The target was inosine-5'-monophosphate dehydrogenase from Clostridia.

Target sequence: MILARDIMTTDVVVVHPEDPVGDVVKLFLEKGITCAVVVDQKGKLQGIVTDGDIMAAIRQRRPVYVDLFNSVFVLEDTSDLNAKIKTLTSRPVKEIMTRKVITANEEATIAEVAGLMTDHRIKQVPITSQDRLVGLVRRHDIVQAVARNTP

Starting minibinder sequence: SEEEEEREIEELRRRQKRVSNRFSEAKKKIRGREGEFKELRVRLNVLRILINSYYQNKRIPGRARKYEEALREKEEVLEEFIREIER

This is the structural model for those sequences.
């Protein structure tokens, strides 16, 4: 029985919750990656941040609420794009990250990990032991493991 | 200074590479027995991930100190791991 720990990579790119989004963007560009796992200073998994999360934060409308005669009106955010980008890059990643992360224990079978990938339409699964990040399984890792165990 | 910290980080990176090579060799010796050494292996994997983040993320407060502390811990855990393998 092949386990997640048998095929996972331990070369996992991580960031920390207080890291500015700007630093995360630079890391993505330097490494050619589109996501990073967010861990605390003890290695406990906190979330995942993706280029999709960053794009969503750029597009986010920040409504202005106006109280007029006990009625509340919502006004459209008119900030220009450059101001939105400047504000975003200084915000900590914890403000934009996805907190509900699909993970598997290191003792999960590769079939269970593959099931998580297909059920949740995700390309990679963080691997944990007692909520601490120990590795990452990608689709490629599963395919390689299957190939190695084929006559 | 920022330049002094970067020199310190690069020295730690060289030290880290030596530790990582030793861990890789030790892992080969426990092939098929990974469950017997779970706690030490998990600690080493967690420390590897954290240490790499300190190298890559230049704006972490106390970066060089955290890097050195984590690397020192990894060296200690690695020595314990090697001793347990030899039992």
């Amino acid at each position: 029985m092949i386990l997640a720990r048998d095929i996972m990579t331990t070369d996992v790119v991580v960031v920390h919750p207080e890291d500015p989004v700007g630093d995360v963007v630079k890391l993505f560009l330097e490494k050619g990656i589109t996501c990073a796992v967010v861990v605390d200073q003890k290695g406990k998994l906190q979330g995942i941040v993706t280029d999709g999360d960053i794009m969503a934060a750029i597009r986010q409308r920040r409504p202005v609420y106006v109280d007029l005669f006990n009625s509340v009106f919502v006004l459209e955010d008119t900030s220009d794009l450059n101001a939105k980008i400047k504000t975003l890059t200084s915000r900590p990643v914890k403000e934009i990250m996805t907190r509900k992360v699909i993970t598997a224990n290191e003792e999960a079978t590769i079939a269970e990990v593959a099931g998580l990938m297909t059920d949740h339409r995700i390309k990679q699964v963080p691997i944990t032991s007692q909520d601490r990040l120990v590795g990452l399984v990608r689709r490629h890792d599963i395919v390689q493991a299957v190939a190695r165990n084929t006559p | 200074s920022e330049e002094e910290e970067e020199r310190e980080i690069e020295e730690l990176r060289r030290r880290q590479k030596r530790v990582s090579n030793r861990f890789s060799e030790a892992k080969k010796k426990i092939r098929g027995r990974e469950g017997e050494f779970k706690e030490l292996r998990v600690r080493l994997n967690v420390l590897r991930i954290l240490i790499n983040s300190y190298y890559q993320n230049k704006r972490i407060p106390g970066r060089a100190r955290k890097y050195e502390e984590a690397l020192r811990e990894k060296e200690e855990v690695l020595e314990e791991f090697i001793r347990e393998i030899e039992r």

Every structure and every effect on binding described here was predicted by computer, not measured.

## Mutant 1: N52Y and S53W

The N52Y/S53W mutant was predicted to be strongly detrimental. In the starting binder, on helix 2, Asn52 grazed target Asp11 and Ser53 hydrogen-bonded to target His16. The mutant could not be placed reliably on the target, perhaps because two aromatic rings were too bulky here. The starting design remained the reference, the best design so far and the parent of the next mutant.

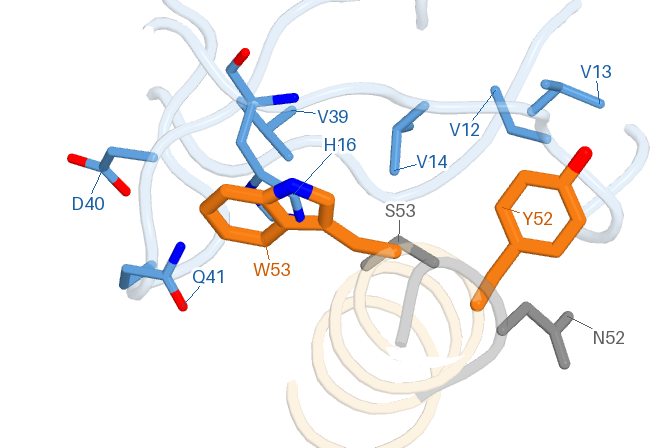
N52Y and S53W overlaid on the reference pose near target Val12, Val14 and His16, with old side chains gray, new ones orange and target residues blue. Here and below, any dashes link polar atoms that lie close in one sampled model; a bond that most other predictions lack is treated as absent in the text.

## Mutant 2: A64R

Upon the A64R change, the complex was predicted to form much more readily. Neither alanine nor arginine at this helix 3 position made a lasting contact with the target, so the contacts did not explain the gain. This mutant became the reference.

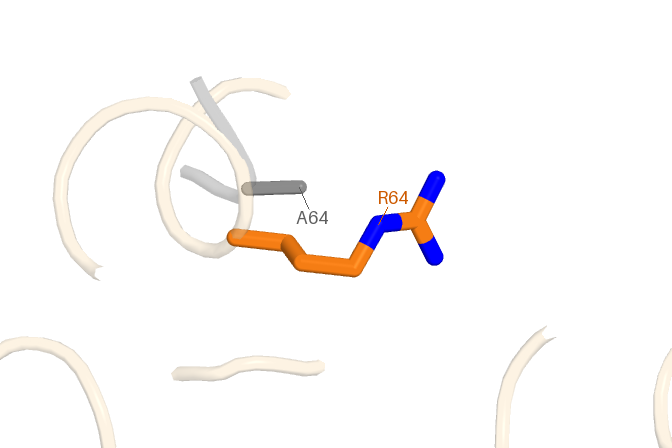
A64R, with no target residue near enough to be drawn.

## Mutant 3: E5L and E39D

E5L with E39D made for a much worse predicted binder. Position 5, on helix 1, had no steady target contact before or after. On helix 2, Glu39 had formed a salt bridge with target Arg132, which Asp39 lost. New packing of binder Tyr54 against target His16 apparently did not compensate, and both changes were dropped.

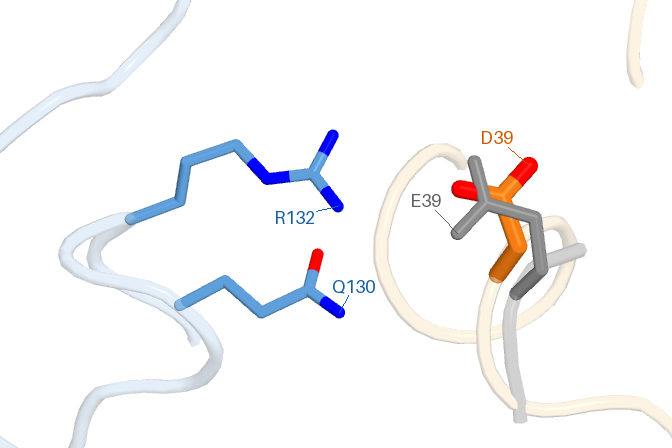
E39D beside target Gln130 and Arg132.

## Mutant 4: E39D

Relative to the reference, E39D alone greatly weakened the modelled association and was not kept. Asp39 only brushed target Gln130, and the bridge to target Arg132 was again missing. Aspartate has glutamate's charge but is one methylene shorter, so in this reference it probably lacked the necessary reach.

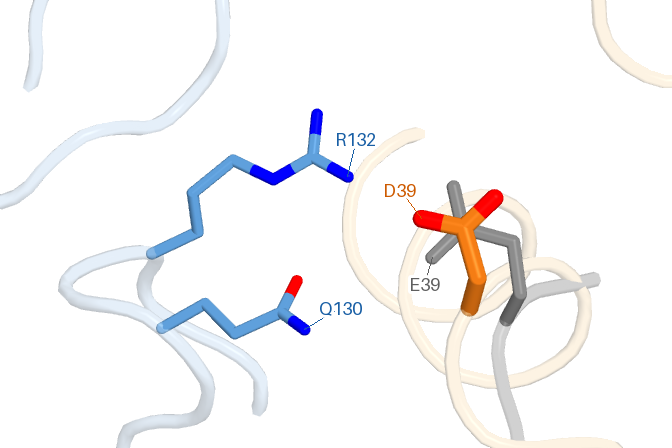
The single change E39D near target Gln130 and Arg132.

## Mutant 5: E39W

The computed verdict on E39W was strongly detrimental. Tryptophan put a large, neutral ring in place of the carboxylate that had paired with target Arg132. No dependable binding arrangement emerged, so lost charge could not be distinguished from added bulk. The reference stood.

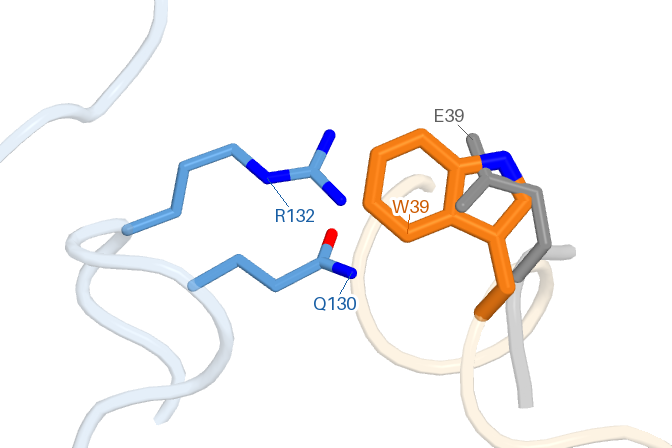
E39W overlaid on the reference pose, with target Gln130 and Arg132.

## Mutant 6: E39D and K66R

With E39D and K66R, the complex was expected to form less readily. Asp39 again exchanged the bridge to target Arg132 for a faint contact with target Gln130. On helix 3, Arg66 grazed target Gln41 just as Lys66 had, leaving unexplained why the loss was milder than with E39D alone. Neither change was kept.

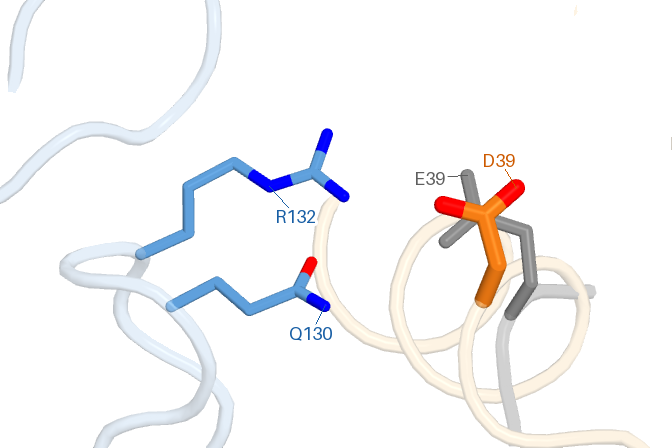
E39D in the double mutant, near target Gln130 and Arg132.

## Mutant 7: R48G and L50Q

Against the target, R48G with L50Q made for a better predicted binder. Yet both helix 2 positions gave up contacts. Arg48 had packed against and hydrogen-bonded to target Thr10 and formed a salt bridge with target Asp11, none of which glycine retained. Leu50 had rested on target Lys42 and Gly43, whereas Gln50 only skimmed target Gln41.

Elsewhere, binder Asn52 gained a hydrogen bond to target Asp11, while binder Ser53 lost its bond to target His16. The helix may have settled differently, but the contacts did not clearly account for the gain, and neither change could be credited alone. Both entered the reference.

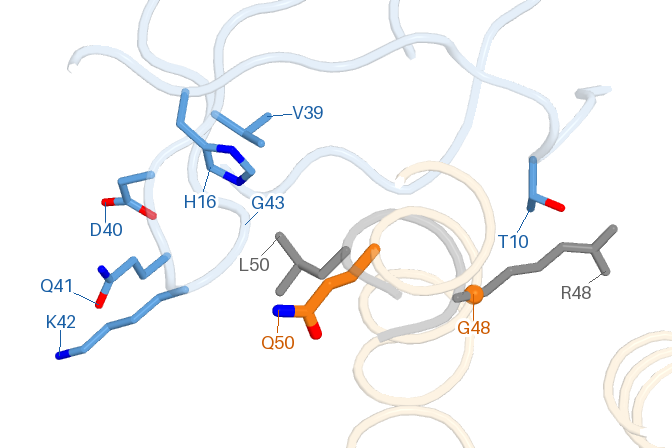
R48G and L50Q, with target Thr10, Gln41, Lys42 and Gly43.

## Mutant 8: V42I and N45S

Relative to the new reference, V42I with N45S left the predicted association about the same. On helix 2, Ile42 kept valine's packing against target Ser129 and also reached target Val134. Ser45 lay against that same valine, as Asn45 had. These modest substitutions seemed to be tolerated, but were not carried forward.

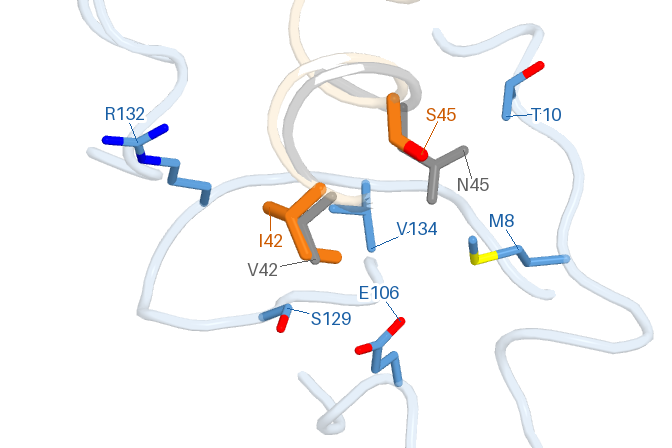
V42I and N45S near target Ser129 and Val134.

## Mutant 9: V42E and R59Q

The V42E/R59Q mutant was computed to be highly detrimental. Val42 had packed against target Ser129, while Arg59, in a binder loop, had lain against target Asp23 and Lys26 and formed a salt bridge with target Glu30. The mutant had no trustworthy placement and was discarded. Adding charge at a packing position, removing the loop's salt bridge, or both could have been responsible.

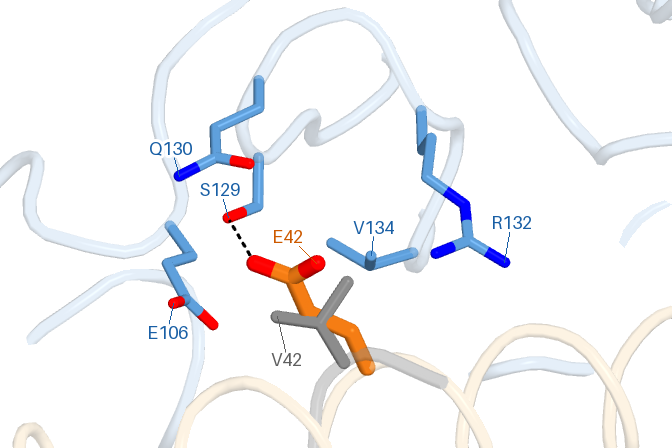
V42E among target Glu106, Ser129, Arg132 and Val134.

## Mutant 10: V42R and S53F

Upon introducing V42R and S53F, the complex was predicted to form far less readily. Val42 had rested on target Ser129 and Ser53 had lightly touched target Val14, but the mutant's position was too uncertain to assign contacts. Both charges had now fared poorly at position 42, suggesting a preference for a compact nonpolar residue, although neither was tested alone. The reference was retained.

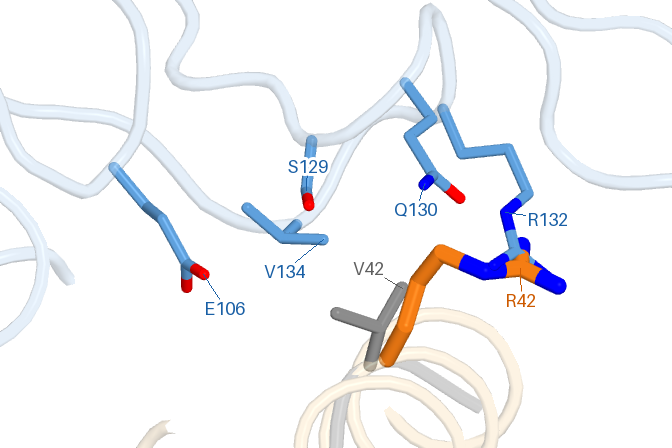
V42R overlaid on the reference pose near target Ser129, Arg132 and Val134.

## Mutant 11: E39D and N45I

E39D with N45I made for a better modelled binder, and both changes joined the reference. Ile45 kept asparagine's contact with target Val134 and added packing against target Thr10, plausibly because its branched hydrocarbon suited their methyl groups. Asp39 hydrogen-bonded to target Gln130. In the parent of this mutant, Glu39 no longer held target Arg132, so shortening it had no salt bridge to break.

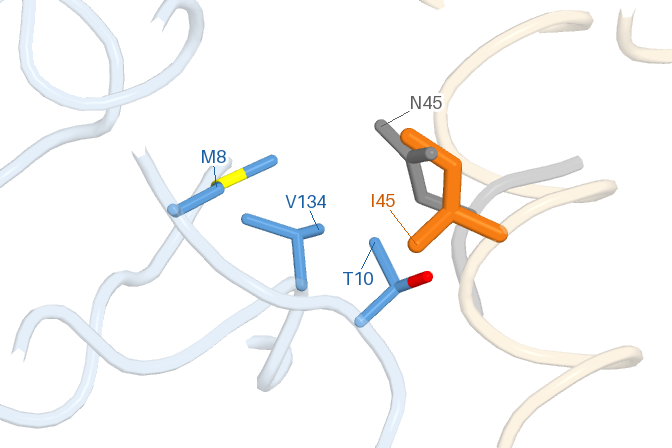
N45I beside target Met8, Thr10 and Val134.

## Mutant 12: D39E

Relative to the reference, D39E did not appreciably alter the predicted association. The hydrogen bond to target Gln130 disappeared, and Glu39 found no stable partner. This reversion separated the previous pair of changes and pointed to N45I as the source of their benefit. The reference kept Asp39.

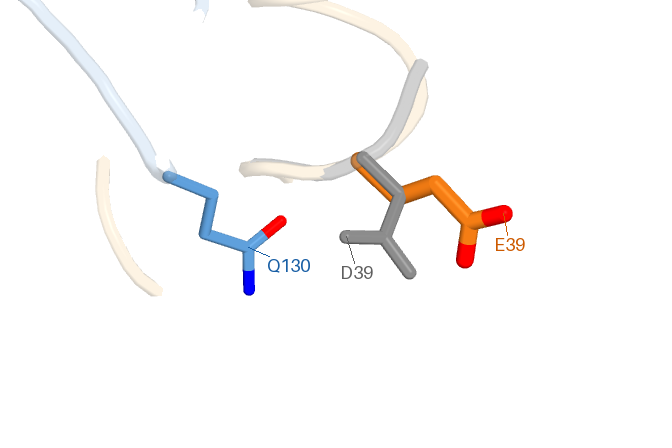
D39E next to target Gln130.

## Mutant 13: E34D and V46Y

The E34D/V46Y mutant was predicted to be detrimental. On helix 2, Asp34 preserved glutamate's packing and salt bridge with target Arg5 and no longer sat close to the like-charged target Asp6. Tyr46 kept valine's contact with target Arg132 and extended to target Lys42 and Gly43, while binder Val42 gained packing against target Val134. These seemingly favorable contacts did not explain the loss, and the mutant was set aside.

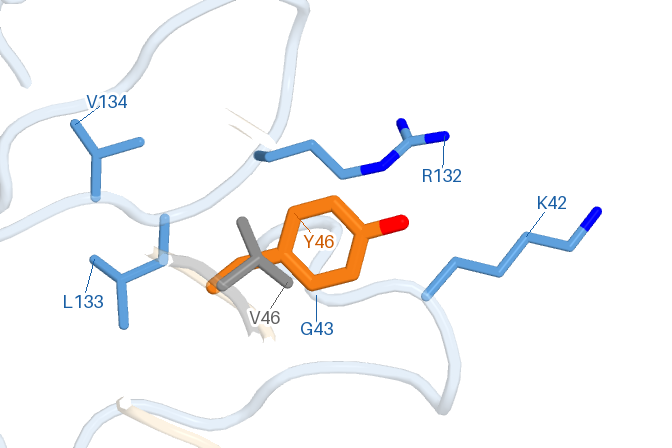
V46Y with target Lys42, Gly43 and Arg132.

## Mutant 14: K38L and N52R

After the K38L and N52R changes, the complex was expected to form much less readily. Lys38, on helix 2, had packed against target Gln130, and Asn52 had hydrogen-bonded to target Asp11. Although arginine can pair with aspartate, no reliable complex was obtained, and the loss could not be assigned to either change. Neither was kept.

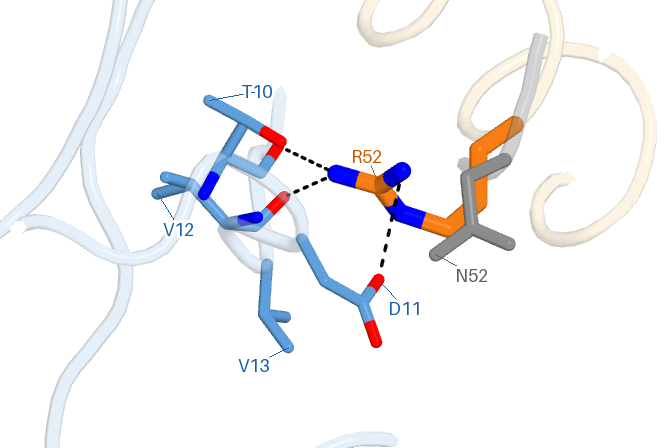
N52R near target Thr10, Asp11, Val12 and Val13.

## Mutant 15: K38L and N57Q

Compared with the reference, K38L with N57Q greatly weakened the computed association. Leu38 still packed against target Gln130. In the binder loop, Asn57 had grazed target Asp19 and Leu27, whereas Gln57 packed against that leucine and hydrogen-bonded to the backbone of target Val14.

Binder Gln50, Ser53 and Arg63 also gained polar contacts, but binder Arg59 lost its packing against target Asp23 and Lys26. The loop may have shifted unfavorably, although K38L, shared with the previous mutant, was also suspect. The reference was unchanged.

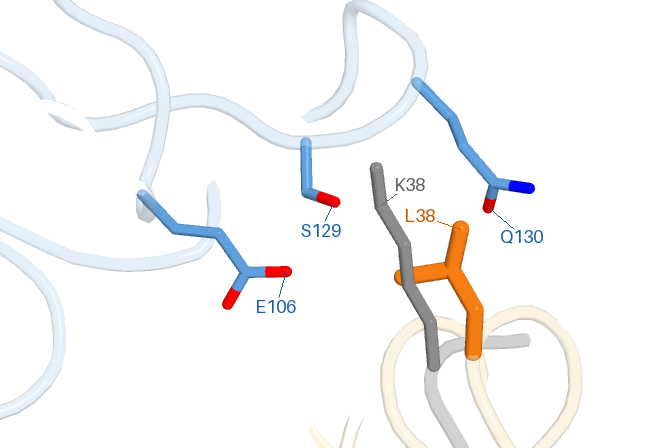
K38L beside target Glu106, Ser129 and Gln130.

## Mutant 16: E34W and S53A

Against the target, E34W with S53A made for a far worse predicted binder. Glu34 had formed a salt bridge with target Arg5, whereas Ser53 had only brushed target Val14 and His16. The mutant could not be positioned with confidence and was dropped. Removal of the salt bridge was a plausible cause, though the two changes were never separated.

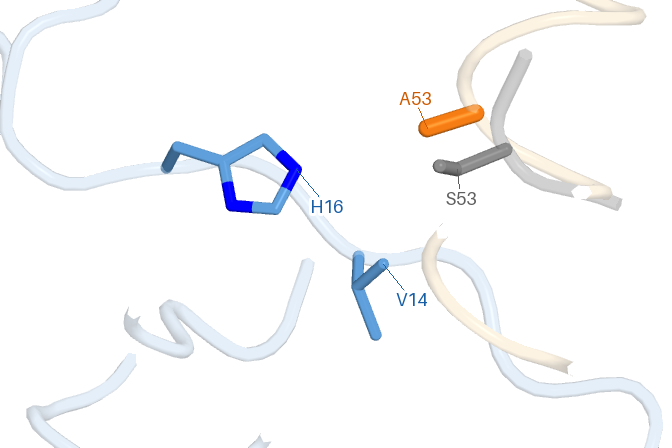
S53A overlaid on the reference pose near target Val14 and His16.

## The resulting design

Mutant 11 was the best design overall and was predicted to bind far better than the starting design. It carried E39D, N45I, R48G, L50Q and A64R.

Final sequence: SEEEEEREIEELRRRQKRVSNRFSEAKKKIRGREGEFKDLRVRLIVLGIQINSYYQNKRIPGRRRKYEEALREKEEVLEEFIREIER

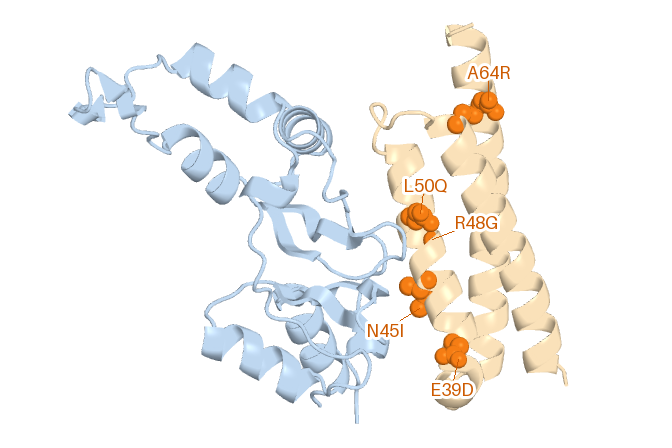
The whole final complex, with the target pale blue, the binder pale orange and side chains that differ from the start as orange spheres.

## What the target wanted from a binder

The predictions favored an interface carried by binder helix 2, with aliphatic side chains at its center. Val42 met target Ser129, Ile45 met target Thr10 and Val134, Val46 met target Arg132, and Ile49 met target Val14, Leu133 and Val134. The evidence was clearest for isoleucine at position 45, while position 49 was never varied.

Polar residues flanked this patch. Binder Glu34, Arg41 and Arg59 paired with the opposite charges of target Arg5, Glu106 and Glu30, respectively. Binder Asn52 hydrogen-bonded to target Asp11, and binder Lys38 and Gln56 packed against target Gln130 and Lys31. Position 39 favored glutamate while it could reach target Arg132, but later accepted either acid. Binder Arg64 and the Gly48/Gln50 pair were also favored, for reasons the contacts left unclear.

The predictions disfavored mutants with a charge at binder position 42, leucine at 38, large residues at 52, or aromatic rings at 34, 39, 46 or 53. Except at position 39, these warnings came from paired changes and remained tentative. Additional contacts alone did not ensure stronger predicted binding.